Mutating a minibinder against a bacterial BFN domain protein

The target is a bacterial BFN domain-containing protein, and the sequence used here may be just one domain of it. The site combines a strand and a neighbouring helix near the N-terminus with the helices and loops of the C-terminal stretch.

Target sequence: MAVHQVLMEIAGVRMDVPSAQPVVVLREVEGGRHLPIWIGTNEATSIVFAVQGIEPPRPLTHDLLLSVATAFGRTLTRVRIHTVEEGVFHAALEFSDGTVVDSRASDAIALAARTDCPILCTETVLDEAGLVMSGDGELREPSHRSGEAEQQLPPETQVEQFRDFLDNVDPEDF

The binder has 63 residues, forming two helices joined by a loop.

Starting sequence: QFSAYYIYILLFPLMGKFYKWLEEKGYNPDQFNPDQEMMNRLAEVLREELDRRQAEREAKEQQ

All structures and outcomes below are model predictions, and none has been tested experimentally. Each design is made from the running best and compared with it. Mutated residues always belong to the binder, and the partners they touch belong to the target.

The first design is Y19I/Q31R. Y19, in helix 1, rests on target V17 and A20, while loop residue Q31 lies against target L153 and pairs with its backbone. Scored against the target, the variant shows a predicted gain in affinity and becomes the running best. I19 adds target M15 to its contacts, and R31 adds E150 and a hydrogen bond to the Q151 backbone. Isoleucine may fit the nonpolar patch better, but this comparison cannot separate the two mutations.

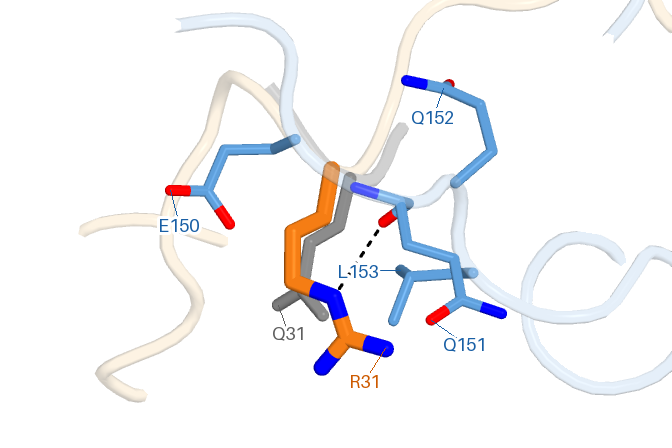
Q31R beside target E150, Q151, Q152 and L153, with the old side chain gray, the new one orange and target residues blue. Each close-up shows one of several predicted models, with close polar atoms joined by dashes; the text follows the consensus of the predictions, so the two can differ.

D30E/N33S changes two loop residues whose backbones hydrogen-bond to target Q152. D30 also touches E150, and N33 bonds to E138. The modelled interaction is essentially unaffected, so neither mutation is kept. E30 reaches target V17 as binder I19 loses it, and S33 trades E138 for R14. These exchanges may roughly cancel.

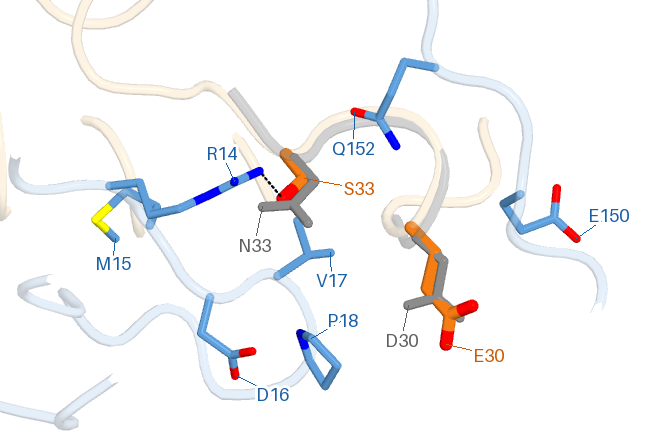
D30E and N33S among target R14, V17, E150 and Q152.

Y27I replaces a loop tyrosine that leans on target L153 and Q161 and hydrogen-bonds to the latter. With it installed, the binder is expected to be about equivalent, and Y27 stays. Isoleucine only grazes both partners, which suggests that the tyrosine's contacts contribute little here.

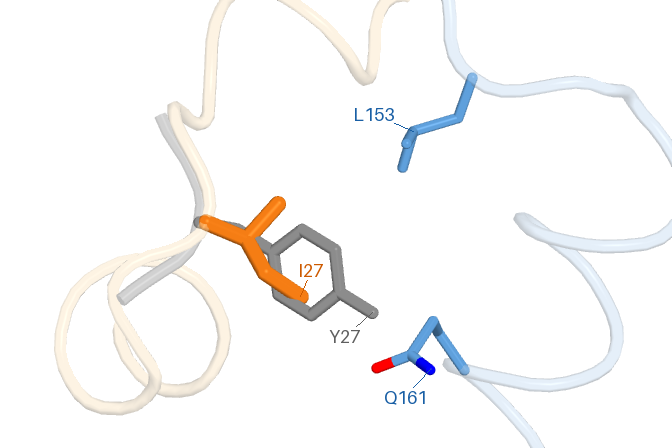
Y27I next to target L153 and Q161.

In K25N/F32V, the helix 1 lysine starts out hydrogen-bonded to target Q161, and the loop phenylalanine sits against Q158. This design is predicted to bind far more weakly than the running best. It cannot be placed reliably on the target, so there are no new contacts to read. Either a lost hydrogen bond or lost bulk in the loop could be responsible.

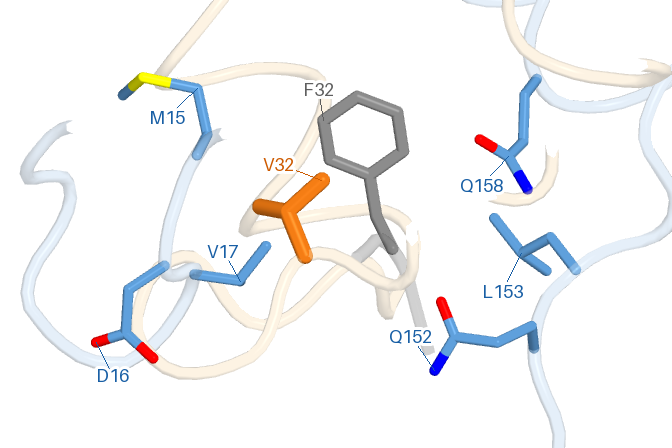
F32V laid onto the earlier design's pose, near target M15, V17, L153 and Q158.

A4W enlarges a residue near the start of helix 1 that touches target I54. The variant shows no real change in computed affinity and is set aside. Tryptophan still touches only I54, so its extra surface apparently finds little to cover, although binder P34 picks up target M15 elsewhere.

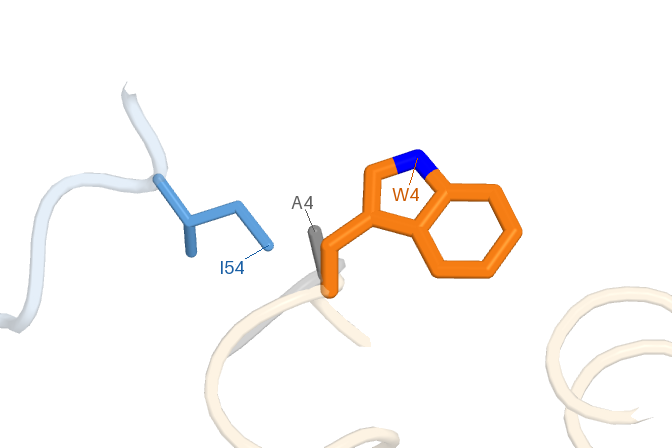
A4W beside target I54.

F18L alters a helix 1 ring nestled against target Q161, F162 and F165. The predicted interaction suffers. Leucine keeps only F165, and binder W21 and K25 also lose touch with Q161. The smaller side chain probably cannot span this aromatic face of the target helix as phenylalanine does.

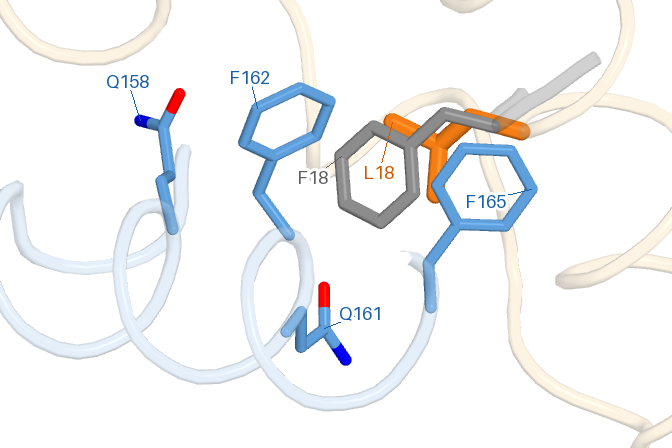
F18L with target Q158, Q161, F162 and F165.

One turn along, L22F replaces a leucine resting on target Q161. With this mutation, the model gives an equivalent binder, and L22 remains. The ring adds target L153 while binder Y27 loses it, so the contact seems simply to change hands.

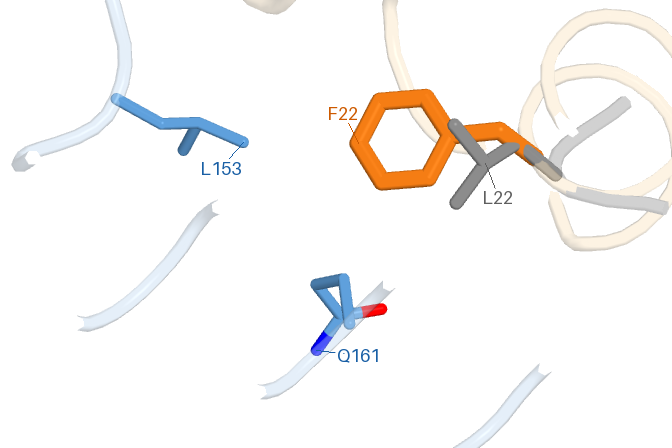
L22F near target L153 and Q161.

Y27T/V45E changes the tyrosine on target L153 and Q161, together with a helix 2 valine that meets F162 and R163. This design is computed to bind much more weakly than the running best, and it has no dependable docked arrangement. Since Y27I is tolerated, a charge placed against target F162 is the likelier problem, though threonine at 27 is not cleared.

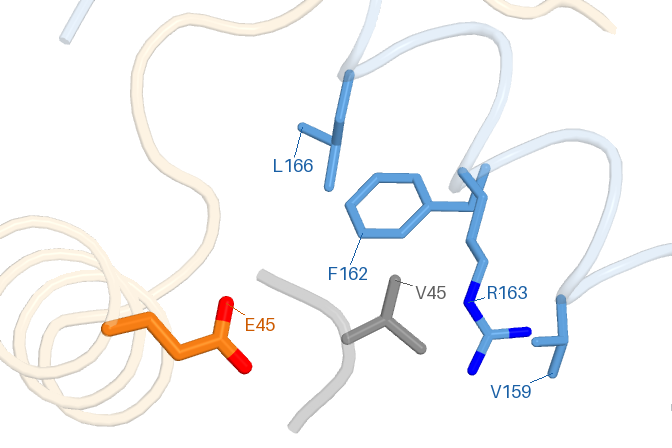
V45E superimposed on the earlier design's pose, with target V159, F162, R163 and L166.

R31Q restores the original glutamine, removing an arginine that touches target E150 and L153 and bonds to the Q151 backbone. Predicted affinity is about unchanged, and the running best keeps R31. Glutamine preserves the packing and backbone pairing with L153. Because this variant is just the starting sequence plus Y19I, it points to I19 as the main source of the earlier gain.

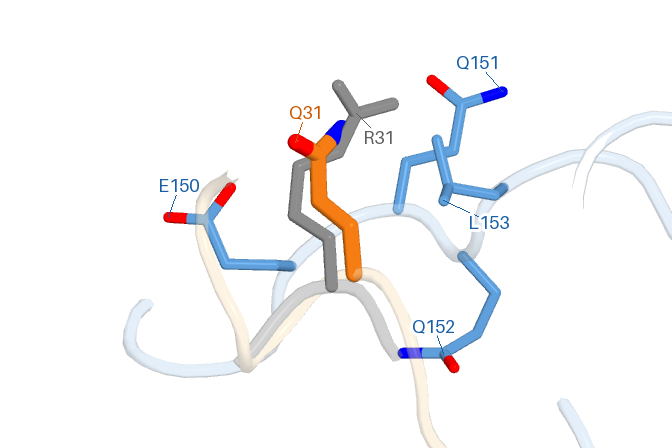
R31Q alongside target E150, Q151, Q152 and L153.

K17N replaces a helix 1 lysine that lies on target F165 and forms a salt bridge with D173. The interaction is largely unaffected in the model, so K17 stays. Asparagine keeps F165 and gives up the bridge. Charge pairs that compete with water are often worth little, which may apply here.

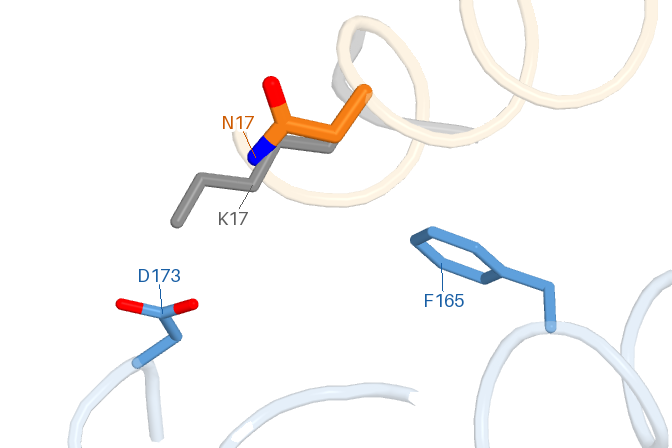
K17N with target F165 and D173.

Y5V/N28K acts at two separate places. Y5, in helix 1, covers target F49, P56 and P57, and loop residue N28 hydrogen-bonds to E150. With both mutations installed, the binder is predicted to be far inferior, and its position on the target is uncertain. Aromatic rings stack well on prolines, so valine may leave that surface bare, but N28K could also contribute.

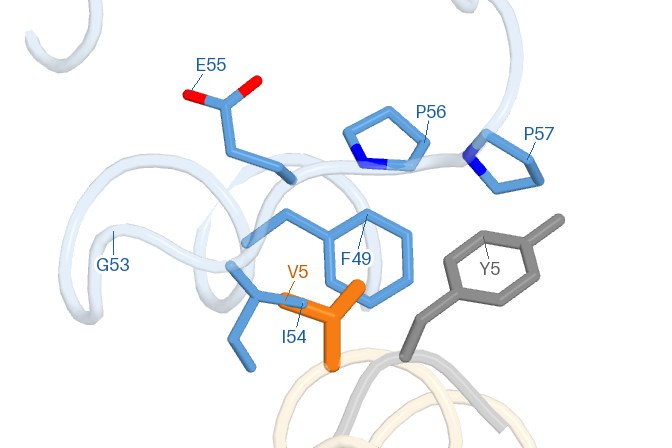
Y5V overlaid on the earlier design's pose, near target F49, I54, P56 and P57.

F32V now appears alone, shrinking the loop residue that meets target Q158. The design is expected to bind far more weakly than the running best, and no trustworthy complex emerges. This mutation is therefore enough to account for the K25N/F32V result, though the effect of K25N remains unknown. The Q158 contact hardly explains so large a loss; perhaps the ring also holds the binder's loop in shape.

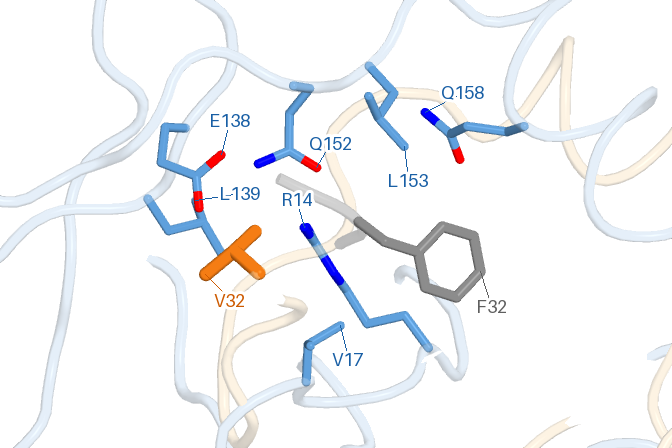
F32V placed on the earlier design's pose, with target V17, Q152, L153 and Q158.

E48K/L50K puts two lysines in helix 2, where E48 forms a salt bridge with target R163 and L50 touches F174. The variant shows a large predicted loss in affinity, with no reliable binding geometry. Repulsion from R163 and a charge beside the F174 ring are both plausible causes, and they cannot be separated here.

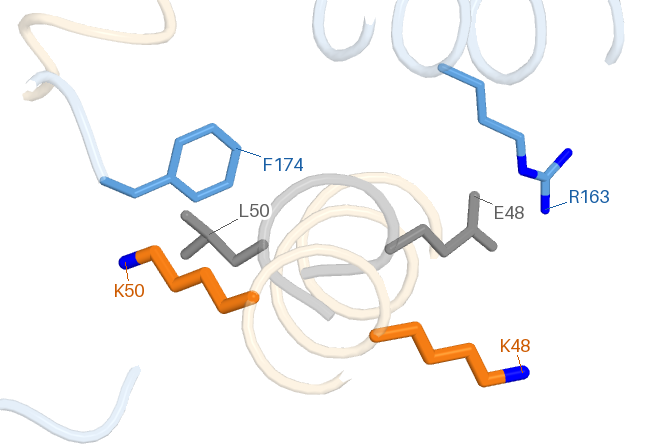
E48K and L50K with target R163 and F174.

L22F/R41M revisits the leucine on target Q161 and replaces a helix 2 arginine paired with E156. The computed interaction is much the same, and neither mutation is carried forward. F22 again reaches target L153, while M41 only brushes V159. As L22F alone is neutral, the salt bridge looks dispensable in this setting.

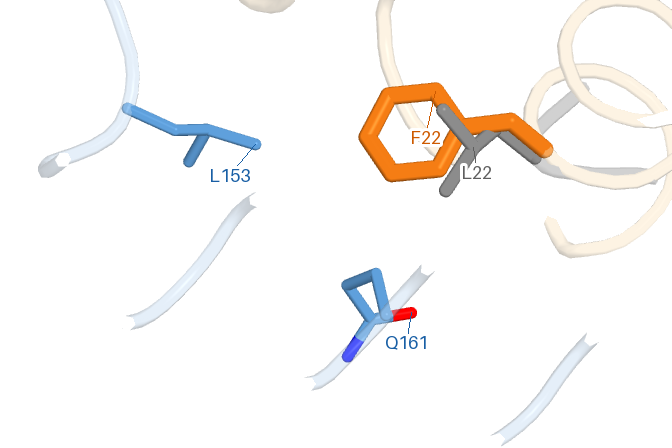
L22F, from the double mutant, beside target L153 and Q161.

D35Y/R41K changes a loop aspartate that only skims target R14, along with the same arginine opposite E156. With these installed, the binder is expected to be much poorer, and it cannot be positioned with confidence. Given that position 41 accepts methionine, suspicion falls on D35Y, which might disturb the turn into helix 2. Neither mutation is tried alone, however.

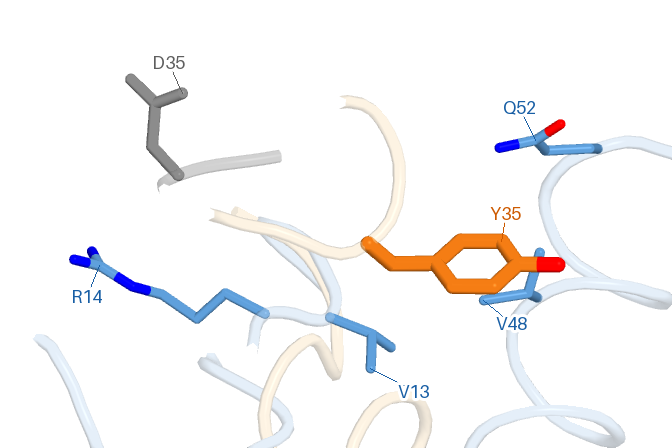
D35Y mapped onto the earlier design's pose, near target V13, R14, V48 and Q52.

Y8H swaps a helix 1 tyrosine that sits on target V48, F49 and I54 and hydrogen-bonds to Q52. This design is predicted to bind more strongly than the running best and takes its place. Histidine keeps the nonpolar contacts and drops the Q52 bond, while its backbone bonds to target T45. The smaller ring may let the two helices settle together more comfortably.

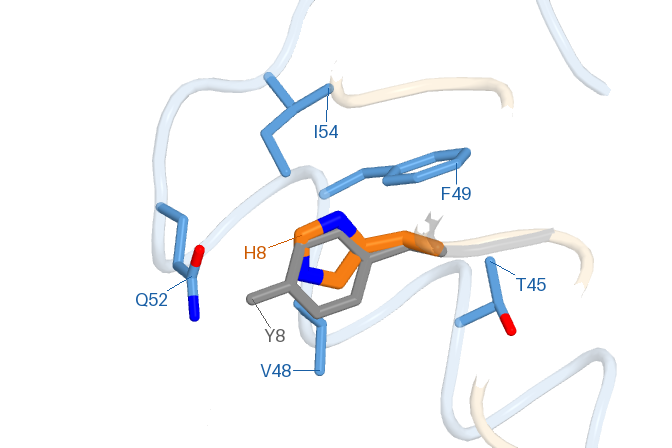
Y8H among target T45, V48, F49, Q52 and I54.

P13R replaces a proline within helix 1 that rests against target T41. The variant shows a loss in modelled affinity and is dropped. Arginine scarcely reaches T41, and the nearby contacts rearrange: binder Y5 and I9 gain target T45, but A4 loses I54 and Y5 loses P56 and P57. Proline often bends a helix, and here it may help aim the first turns at that target loop.

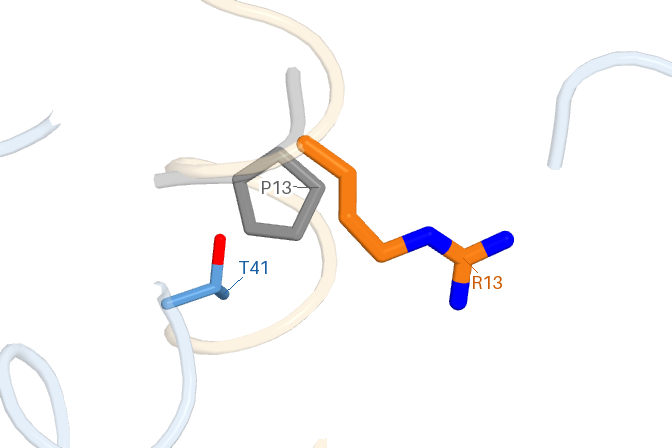
P13R next to target T41.

E49W/R53Y brings aromatic side chains to helix 2. E49 touches target L166 and sits near the like-charged D167, while R53 contacts F174 and bonds to the backbones of L166 and V169. The interaction is predicted to suffer. Both new rings reach target P171, W49 bonds to the L166 backbone and Y53 bonds to E172, but the arginine's contacts disappear, as does binder K17's bridge to D173. The added packing may not repay those losses, though neither mutation can be singled out.

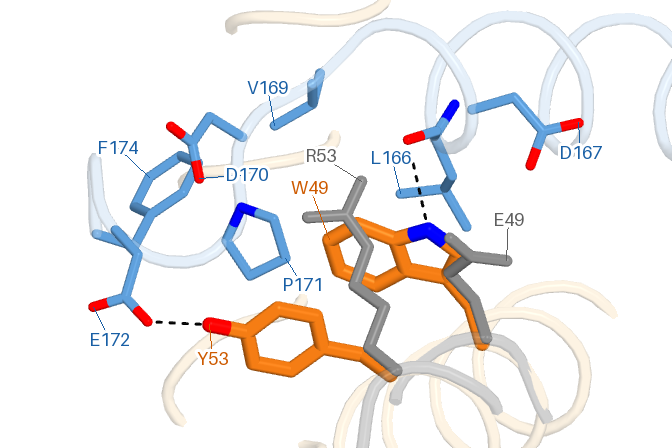
E49W and R53Y with target L166, V169, P171, E172 and F174.

P34F replaces a loop proline in only glancing contact with target R14 and Q158. With it installed, the binder is predicted to be far superior and becomes the running best. F34 lies against target M15 and V17 and forms a backbone-to-backbone hydrogen bond with that methionine. Nearby, binder F32 gains target L153 and Q161, and N33 bonds to R14, although a few helix 1 contacts go, including H8's bond to T45. Unlike proline, phenylalanine has a backbone NH to offer a strand edge, so the gain plausibly combines backbone pairing with nonpolar burial.

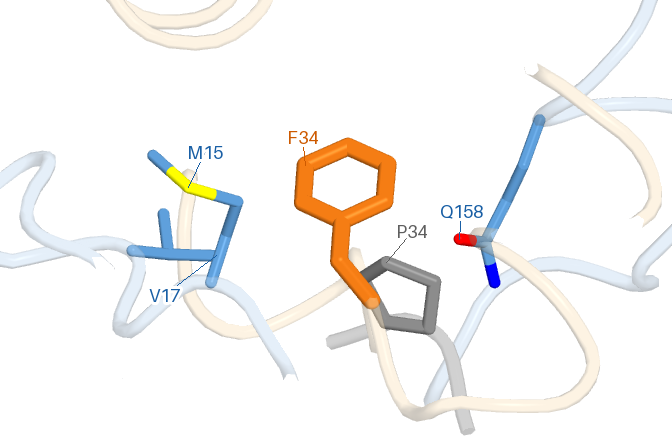
P34F beside target M15, V17 and Q158.

The best design overall is Y8H/Y19I/Q31R/P34F. It is predicted to bind far better than the starting design, and its interface is modelled with confidence.

Final sequence: QFSAYYIHILLFPLMGKFIKWLEEKGYNPDRFNFDQEMMNRLAEVLREELDRRQAEREAKEQQ

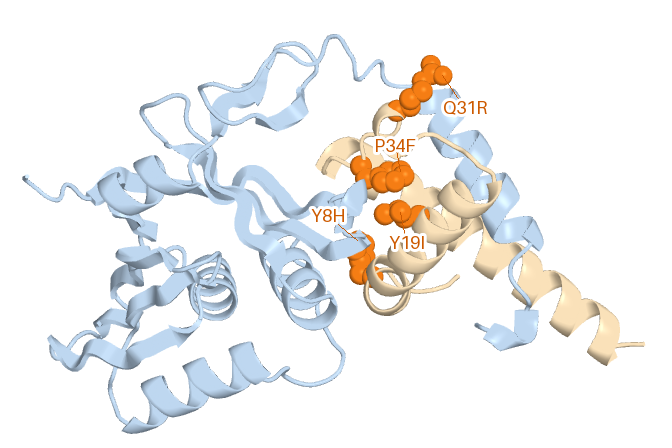
The final complex, with the target pale blue, the binder pale orange and side chains that differ from the start as orange spheres.

For this target, the predictions favor nonpolar cover over its M15 and V17, supplied by isoleucine at binder position 19 and by phenylalanine at 34, which also pairs with the strand backbone. They favor keeping the rings of F18, against target F162 and F165, and F32, in the loop. Along the target helix spanning T41 to F49, they prefer histidine to tyrosine at binder position 8 and proline to arginine at 13. Binder F12 is broadly packed there too, though no mutation tests it.

Binder positions 4, 17, 22, 27, 30, 31, 33 and 41 each accept at least one substitution with little predicted effect, so a hydrogen bond or salt bridge in a model is not automatically important. The clearest things to avoid are shrinking F18 or F32 and putting arginine at 13. With less certainty, because the evidence comes from paired mutations, the predictions also favor keeping the binder's aromatic Y5, nonpolar V45 and L50, and charged D35, E48 and R53.